The target was a bacterial molybdenum cofactor carrier.

Target sequence: MPRGKVKIVSGGQTGVDRAALHAAREVGLAIGGWCPKGRLAEDGVIPPDLPLQETDSEDYAVRTEKNVLDSDGTLVISEGPLQGGTELTVKLALRHGKPLTVVNIASPPDVAALTRWVRDHGIRVLNVAGPRESSRPGIYAAARRYLREVFRRLSETPKE

Starting nanobody, numbered sequentially along the chain: QVQLQESGGGLVQAGESLRLSCAASGGTSNILIMGWFRQAPGKEREFVASIIWVVGKKYAMDFVKGRFTISRDNSKNTLYLQMNSLKPEDTAVYYCAAAKYVTRVSSEDTYQYWGQGTQVTVSS

The predicted pose of the binder on its target:
Amino acid sequence: MPRGKVKIVSGGQTGVDRAALHAAREVGLAIGGWCPKGRLAEDGVIPPDLPLQETDSEDYAVRTEKNVLDSDGTLVISEGPLQGGTELTVKLALRHGKPLTVVNIASPPDVAALTRWVRDHGIRVLNVAGPRESSRPGIYAAARRYLREVFRRLSETPKE
Amino acid sequence: QVQLQESGGGLVQAGESLRLSCAASGGTSNILIMGWFRQAPGKEREFVASIIWVVGKKYAMDFVKGRFTISRDNSKNTLYLQMNSLKPEDTAVYYCAAAKYVTRVSSEDTYQYWGQGTQVTVSS
């Protein structure tokens, strides 16, 4: 992993997971993460150009926990009530004492504030989670727009 | 800029109840956790209880279990602490606190925003 740059990981699901990986790649950040055995997602097999590792289980929860544990902090992007795997991600981050923030994509924090959070907590591997596209239609596009700006700033070397 | 305003403190007799309120305003859309701390005279500020705003998960110290209940009203951005069966040892300034990110829910260092505090005095 490049010195001074953050690596972005997710479960590879549609919606926020996919948006994070695409946004990070577009700005030149390293990407990765755990996905279910068989590269399962709601839209079929996760495209092979996404460098995700498979767990031994088809269970989404197994890879969700691995992504929390194998990262330095978790960013959840959401709109509306947390459900399913997104709610599980929050509970797992709290259980394992990992830095956690939850962004309401309808009213997100300033990009500078979020990048400061990442840097202040020494996060070198950032796990990103949120709803799948079927649960929040339009979340992929909204998350990708916001994350591109956050990740662009994270890809820059901090002054001093 | 998140601002927190506590209310509901006062002087009560042992065995009585109080309900504290904390209204949050300014920049509240991404608050992840809100909670209560207290500081008795001559002691360090200590964690009492908190709630993870987005999922409603509650945390409380053992010394208040069964007596204090934390709750929230999302529509009013207001946190509550219902304090029953009050004891003289509950006498303290009670502080509302909030954060937009969490590592350890009971750690003072987790919380970014603090109210001015409200005095609770329990006489024997």

All structures and effects on binding described here were computed, and none was measured in a laboratory.

Trial 1 put isoleucine in place of Tyr101 in the binder's CDR3, and predicted affinity fell sharply relative to the starting design, the initial reference. The tyrosine had rested against target Thr101, Trp117 and His121, whereas the variant could not be placed reliably. A short, branched side chain probably could not cover this partly aromatic patch as the phenolic ring had.

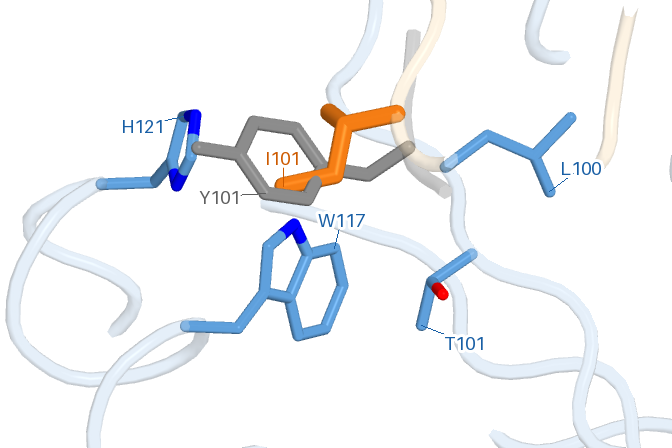
Isoleucine in place of binder Tyr101 near target Thr101, Trp117 and His121, with the old side chain gray, the new one orange and target residues blue. These views use one predicted model apiece and draw its polar contacts as dashes; the discussion ignores those that don't recur across predictions.

Trial 2 combined glutamine in place of Ser29, in CDR1, with leucine in place of Tyr101. The calculation strongly disfavored the pair. Ser29 had hydrogen-bonded to target Ser107, including its backbone, and no dependable binding geometry emerged without the serine and the tyrosine ring. Their contributions could not be separated.

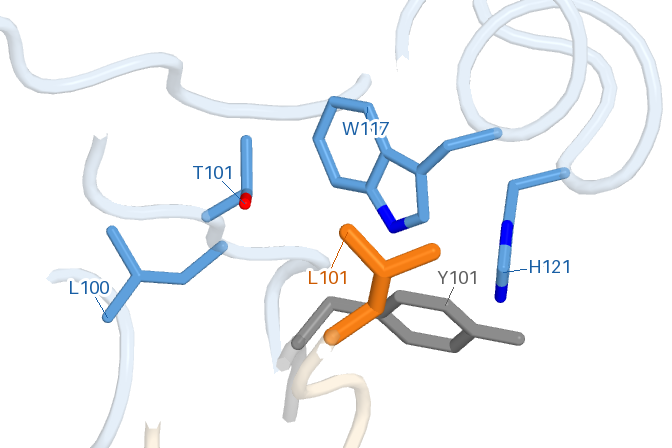
Leucine in place of binder Tyr101, near target Thr101, Trp117 and His121.

With leucine in place of Ile52 (CDR2) and tyrosine in place of Val105 (CDR3), computed binding went down steeply in trial 3. Both original residues had met target Leu94, Ile52 closely and Val105 only marginally. The variant's placement was uncertain, but altered branching or added bulk may have spoiled the fit around that leucine.

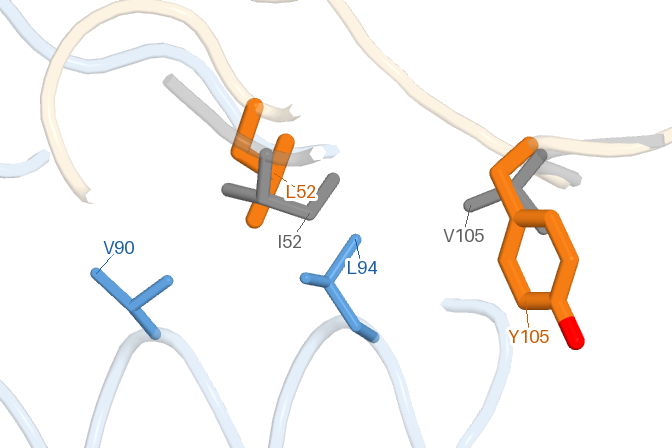
Leucine in place of binder Ile52 and tyrosine in place of Val105, near target Val90 and Leu94.

Trial 4 tested glutamine in place of Asn30 (CDR1) and isoleucine in place of Val105, with a strongly negative predicted effect. Asn30 had hydrogen-bonded to the backbone of target Asn104 and Ser107. No reliable complex was obtained; the longer amide may have overshot those partners, although the added bulk near target Leu94 could also have mattered.

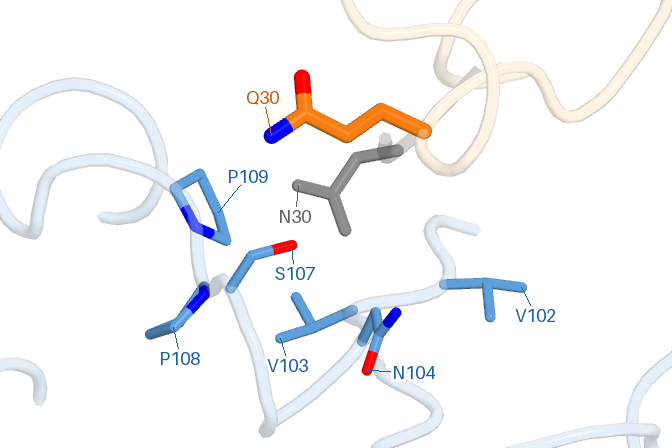
Glutamine in place of binder Asn30, near target Asn104 and Ser107.

Trial 5 introduced isoleucine in place of Lys57 in CDR2, and predicted affinity rose. The lysine had made no consistent contact, while the isoleucine lay against target Lys91. It plausibly used that residue's hydrocarbon stem and removed a repulsion between positive charges. Although binder Val54 lost contact with target Val102, this variant became the reference.

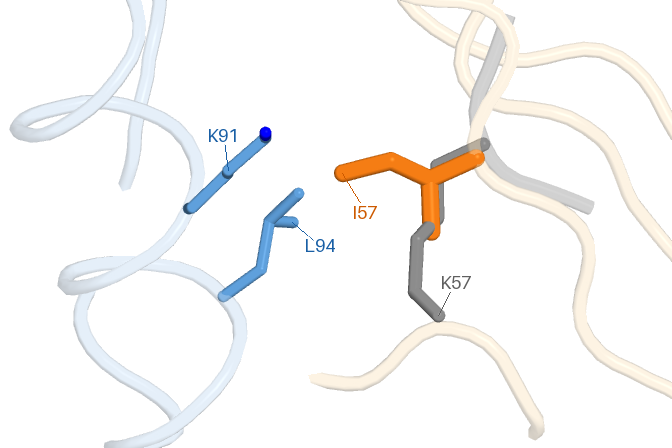
Isoleucine in place of binder Lys57, near target Lys91 and Leu94.

Threonine in place of Val55, also in CDR2, was disfavored by the calculation in trial 6. The valine had sat against target Leu82, but the threonine only grazed Leu82, Glu87 and Val90. Because the two side chains are similar in shape, the result suggested that a hydroxyl suited this largely nonpolar spot less well than a methyl group.

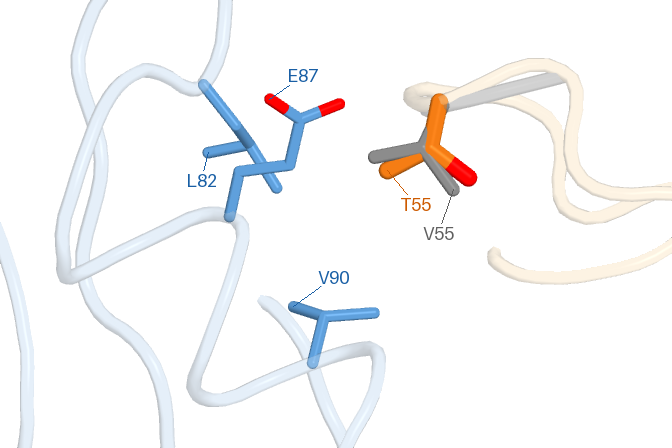
Threonine in place of binder Val55, near target Leu82, Glu87 and Val90.

Trial 7 paired leucine in place of Ser29 with isoleucine in place of Tyr101, and computed binding dropped far below the reference. There, Ser29 had only brushed target Ser107, while Tyr101 lay against target Thr101 and Trp117. The variant had no well-defined position on the target, and trial 1 suggested that the isoleucine alone could account for this.

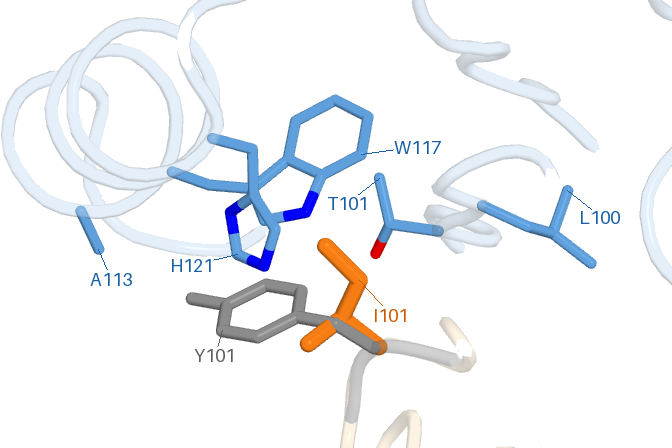
Isoleucine in place of binder Tyr101 near target Thr101, Trp117 and His121, with the variant overlaid on the earlier design's pose.

For methionine in place of Ser29 and aspartate in place of Val105, in trial 8, the predicted effect was large and negative. The original residues had made only glancing contact with target Ser107 and Leu94, respectively, and the new complex was poorly defined. Those light contacts explained little, though a carboxylate beside a leucine might have been costly.

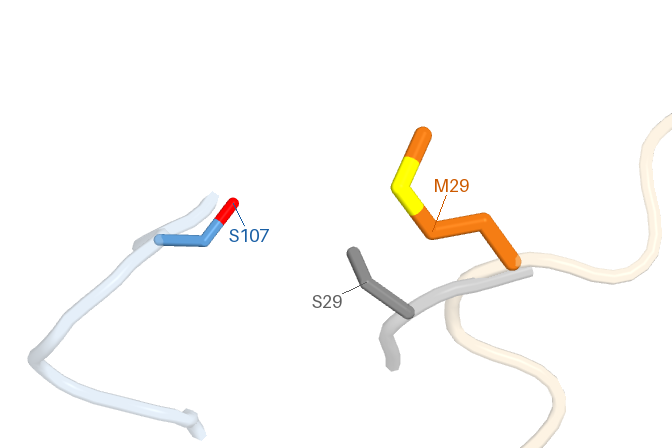
Methionine in place of binder Ser29, near target Ser107.

Trial 9 put arginine in place of Asn30 and phenylalanine in place of Tyr101. Predicted affinity fell steeply, and the binder could not be positioned with confidence. Arginine was probably too long to reproduce the bonds to the backbone of target Asn104 and Ser107. Phenylalanine retained an aromatic ring, so whether the tyrosine hydroxyl mattered remained open.

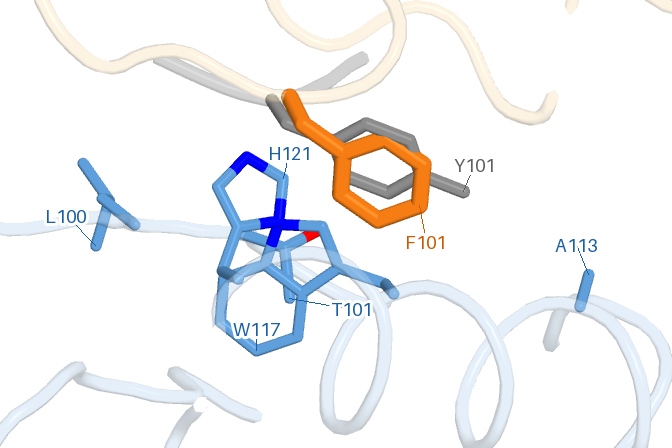
Phenylalanine in place of binder Tyr101, near target Thr101, Trp117 and His121.

In trial 10, isoleucine in place of Val55 together with glycine in place of Ala99 (CDR3) was favored by the calculation. Ile55 kept the contact with target Leu82 and also reached Val90, consistent with fuller coverage of the nonpolar surface. Neither residue at binder position 99 engaged the target steadily, but an effect on loop shape could not be excluded. Both substitutions entered the reference.

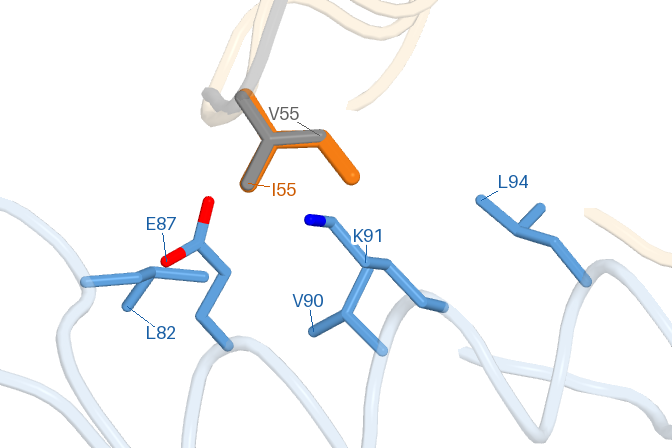
Isoleucine in place of binder Val55, near target Leu82, Glu87 and Val90.

Trial 11 placed arginine at two sites, in place of Tyr59 (CDR2) and Tyr101, and computed binding went down sharply. Tyr59 had skimmed target Leu94, and Tyr101 had covered target Thr101 and Trp117. No trustworthy arrangement was found, possibly because flexible, charged side chains were poor substitutes for rings on these surfaces.

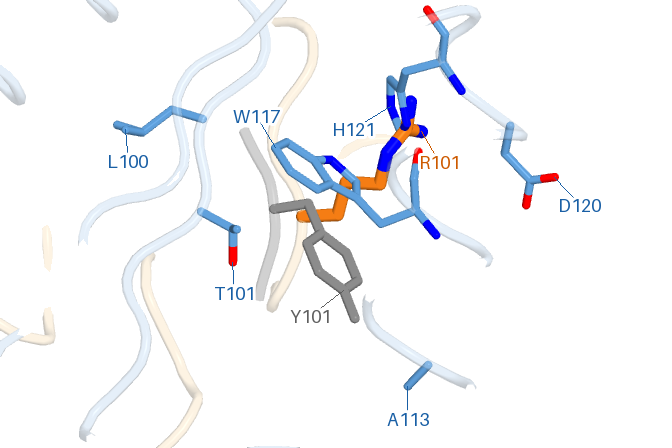
Arginine in place of binder Tyr101 near target Thr101, Trp117, Asp120 and His121, with the variant overlaid on the earlier design's pose.

Leucine in place of Ile55 and glycine in place of Tyr59 had a strongly negative predicted effect in trial 12. Leu55 still met target Leu82 but exchanged Val90 for Glu87 and Lys91, while binder Ile57 lost its contact with Lys91. Gly59 lacked the tyrosine's light touch on target Leu94. Either the different branching or the missing ring could have rearranged the CDR2 contacts.

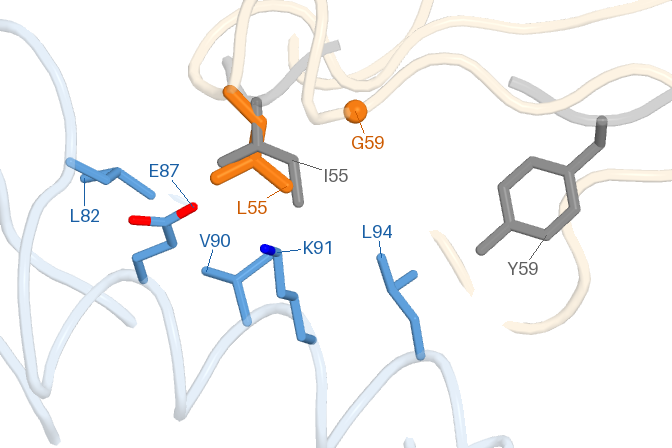
Leucine in place of binder Ile55 and glycine in place of Tyr59, near target Leu82, Glu87, Val90, Lys91 and Leu94.

Trial 13 combined glutamine in place of Ser29 with methionine in place of Tyr101, and the calculation heavily disfavored it. Gln29 lost the hydrogen bond that the serine made to target Ser107 in the current reference. Met101 still lay against target Thr101 and Trp117, and binder Thr103 gained contact with target His121. The contacts thus did not readily explain so large a decline, although methionine may have fitted the patch less well than a flat ring.

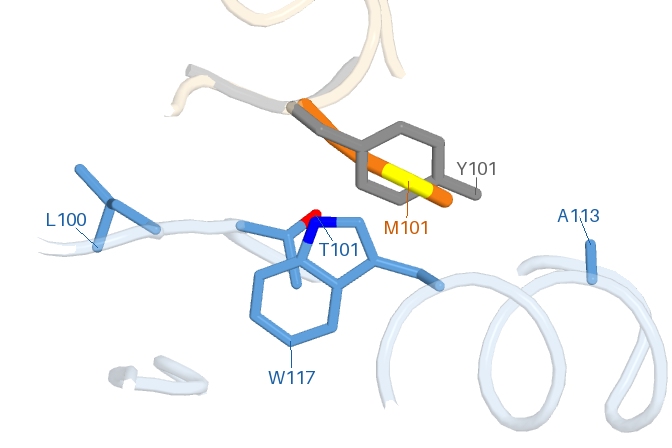
Methionine in place of binder Tyr101, near target Thr101 and Trp117.

With aspartate in place of Asn30 as the only substitution, predicted affinity fell markedly in trial 14. The variant yielded no reliable complex. Aspartate matches asparagine in size but is charged and lacks the amide's donor group, which suggested that the backbone around target Asn104 and Ser107 needed a neutral hydrogen-bond donor.

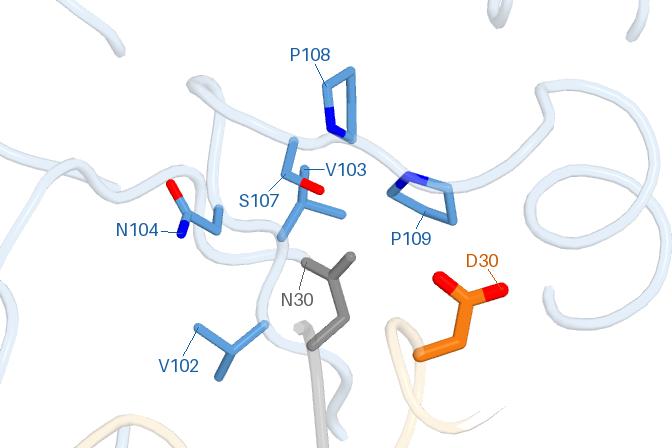
Aspartate in place of binder Asn30, near target Asn104 and Ser107.

Trial 15 restored valine in place of Ile55 and lysine in place of Ile57, and computed binding went down substantially. Val55 touched target Val90 but no longer Leu82, and Lys57 lost the contact with target Lys91. Since binder Gly99 was retained, the result supported the joint value of the two isoleucines.

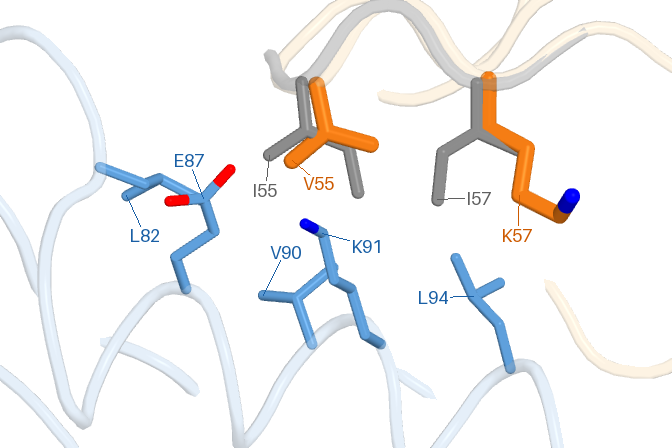
Valine in place of binder Ile55 and lysine in place of Ile57, near target Leu82, Val90 and Lys91.

Trial 16 shortened two CDR1 residues, with glycine in place of Ser29 and valine in place of Leu32. The predicted effect was strongly negative. Gly29 lost the bond to target Ser107, and binder Asn30 lost its bond to that residue's backbone. Val32 kept the contact with target Val102 but no longer reached Leu100. Reduced nonpolar contact and a looser loop were both plausible causes.

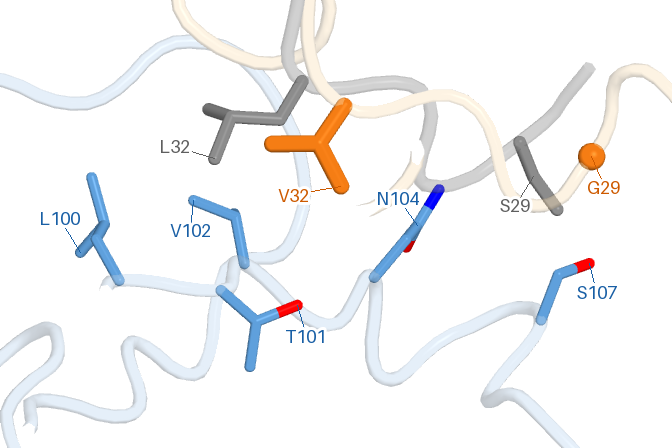
Valine in place of binder Leu32 and glycine in place of Ser29, near target Leu100, Val102, Asn104 and Ser107.

In trial 17, alanine in place of Ser29 and phenylalanine in place of Lys100 (CDR3) raised predicted affinity. Ala29 gave up the hydrogen bond and only grazed target Asn104 and Ser107, suggesting that the bond was dispensable. Phe100 kept the backbone hydrogen bond to target Thr101, and binder Tyr101 regained contact with target His121. An indirect adjustment of CDR3 was possible, but neither substitution was tested alone. Both were carried forward.

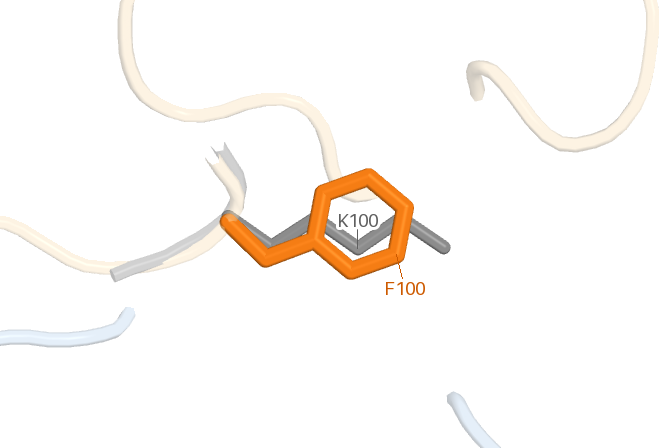
Phenylalanine in place of binder Lys100, with no target residue close enough to be drawn.

This variant was the best overall, with a confidently modelled interface and predicted binding far better than that of the starting design. It carried the substitutions to Ala29, Ile55, Ile57, Gly99 and Phe100.

Final sequence: QVQLQESGGGLVQAGESLRLSCAASGGTANILIMGWFRQAPGKEREFVASIIWVIGIKYAMDFVKGRFTISRDNSKNTLYLQMNSLKPEDTAVYYCAAGFYVTRVSSEDTYQYWGQGTQVTVSS

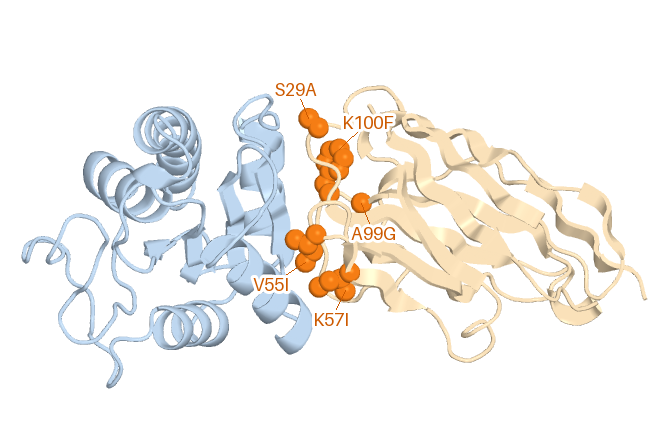
The final complex, with the target pale blue, the binder pale orange and side chains that differ from the start shown as orange spheres.

Overall, the predictions favored nonpolar coverage of the target combined with hydrogen bonds to its backbone. In CDR2, they favored isoleucine at position 55, against target Leu82 and Val90, and at position 57, against target Lys91. Binder Ile52 and Val102 met target Leu94, binder Val54 met target Leu82 and Val102, and binder Leu32 spanned target Leu100 and Val102. Backbone bonds came from binder Asn30, to target Asn104 and Ser107, and from the main chain of binder residues 100 and 102, with target Thr101 and Leu100, respectively. Tyrosine remained the preferred residue at binder position 101, against target Thr101, Trp117 and His121, and a small serine or alanine suited position 29.

The calculations argued against a hydroxyl at binder position 55, lysine at 57, aspartate at 30 and isoleucine at 101. Longer side chains at 29 or 30, other replacements of Tyr101, leucine at 55, and changes at 32, 52, 59 or 105 were also disfavored, but only in pairs, so their individual costs remained uncertain.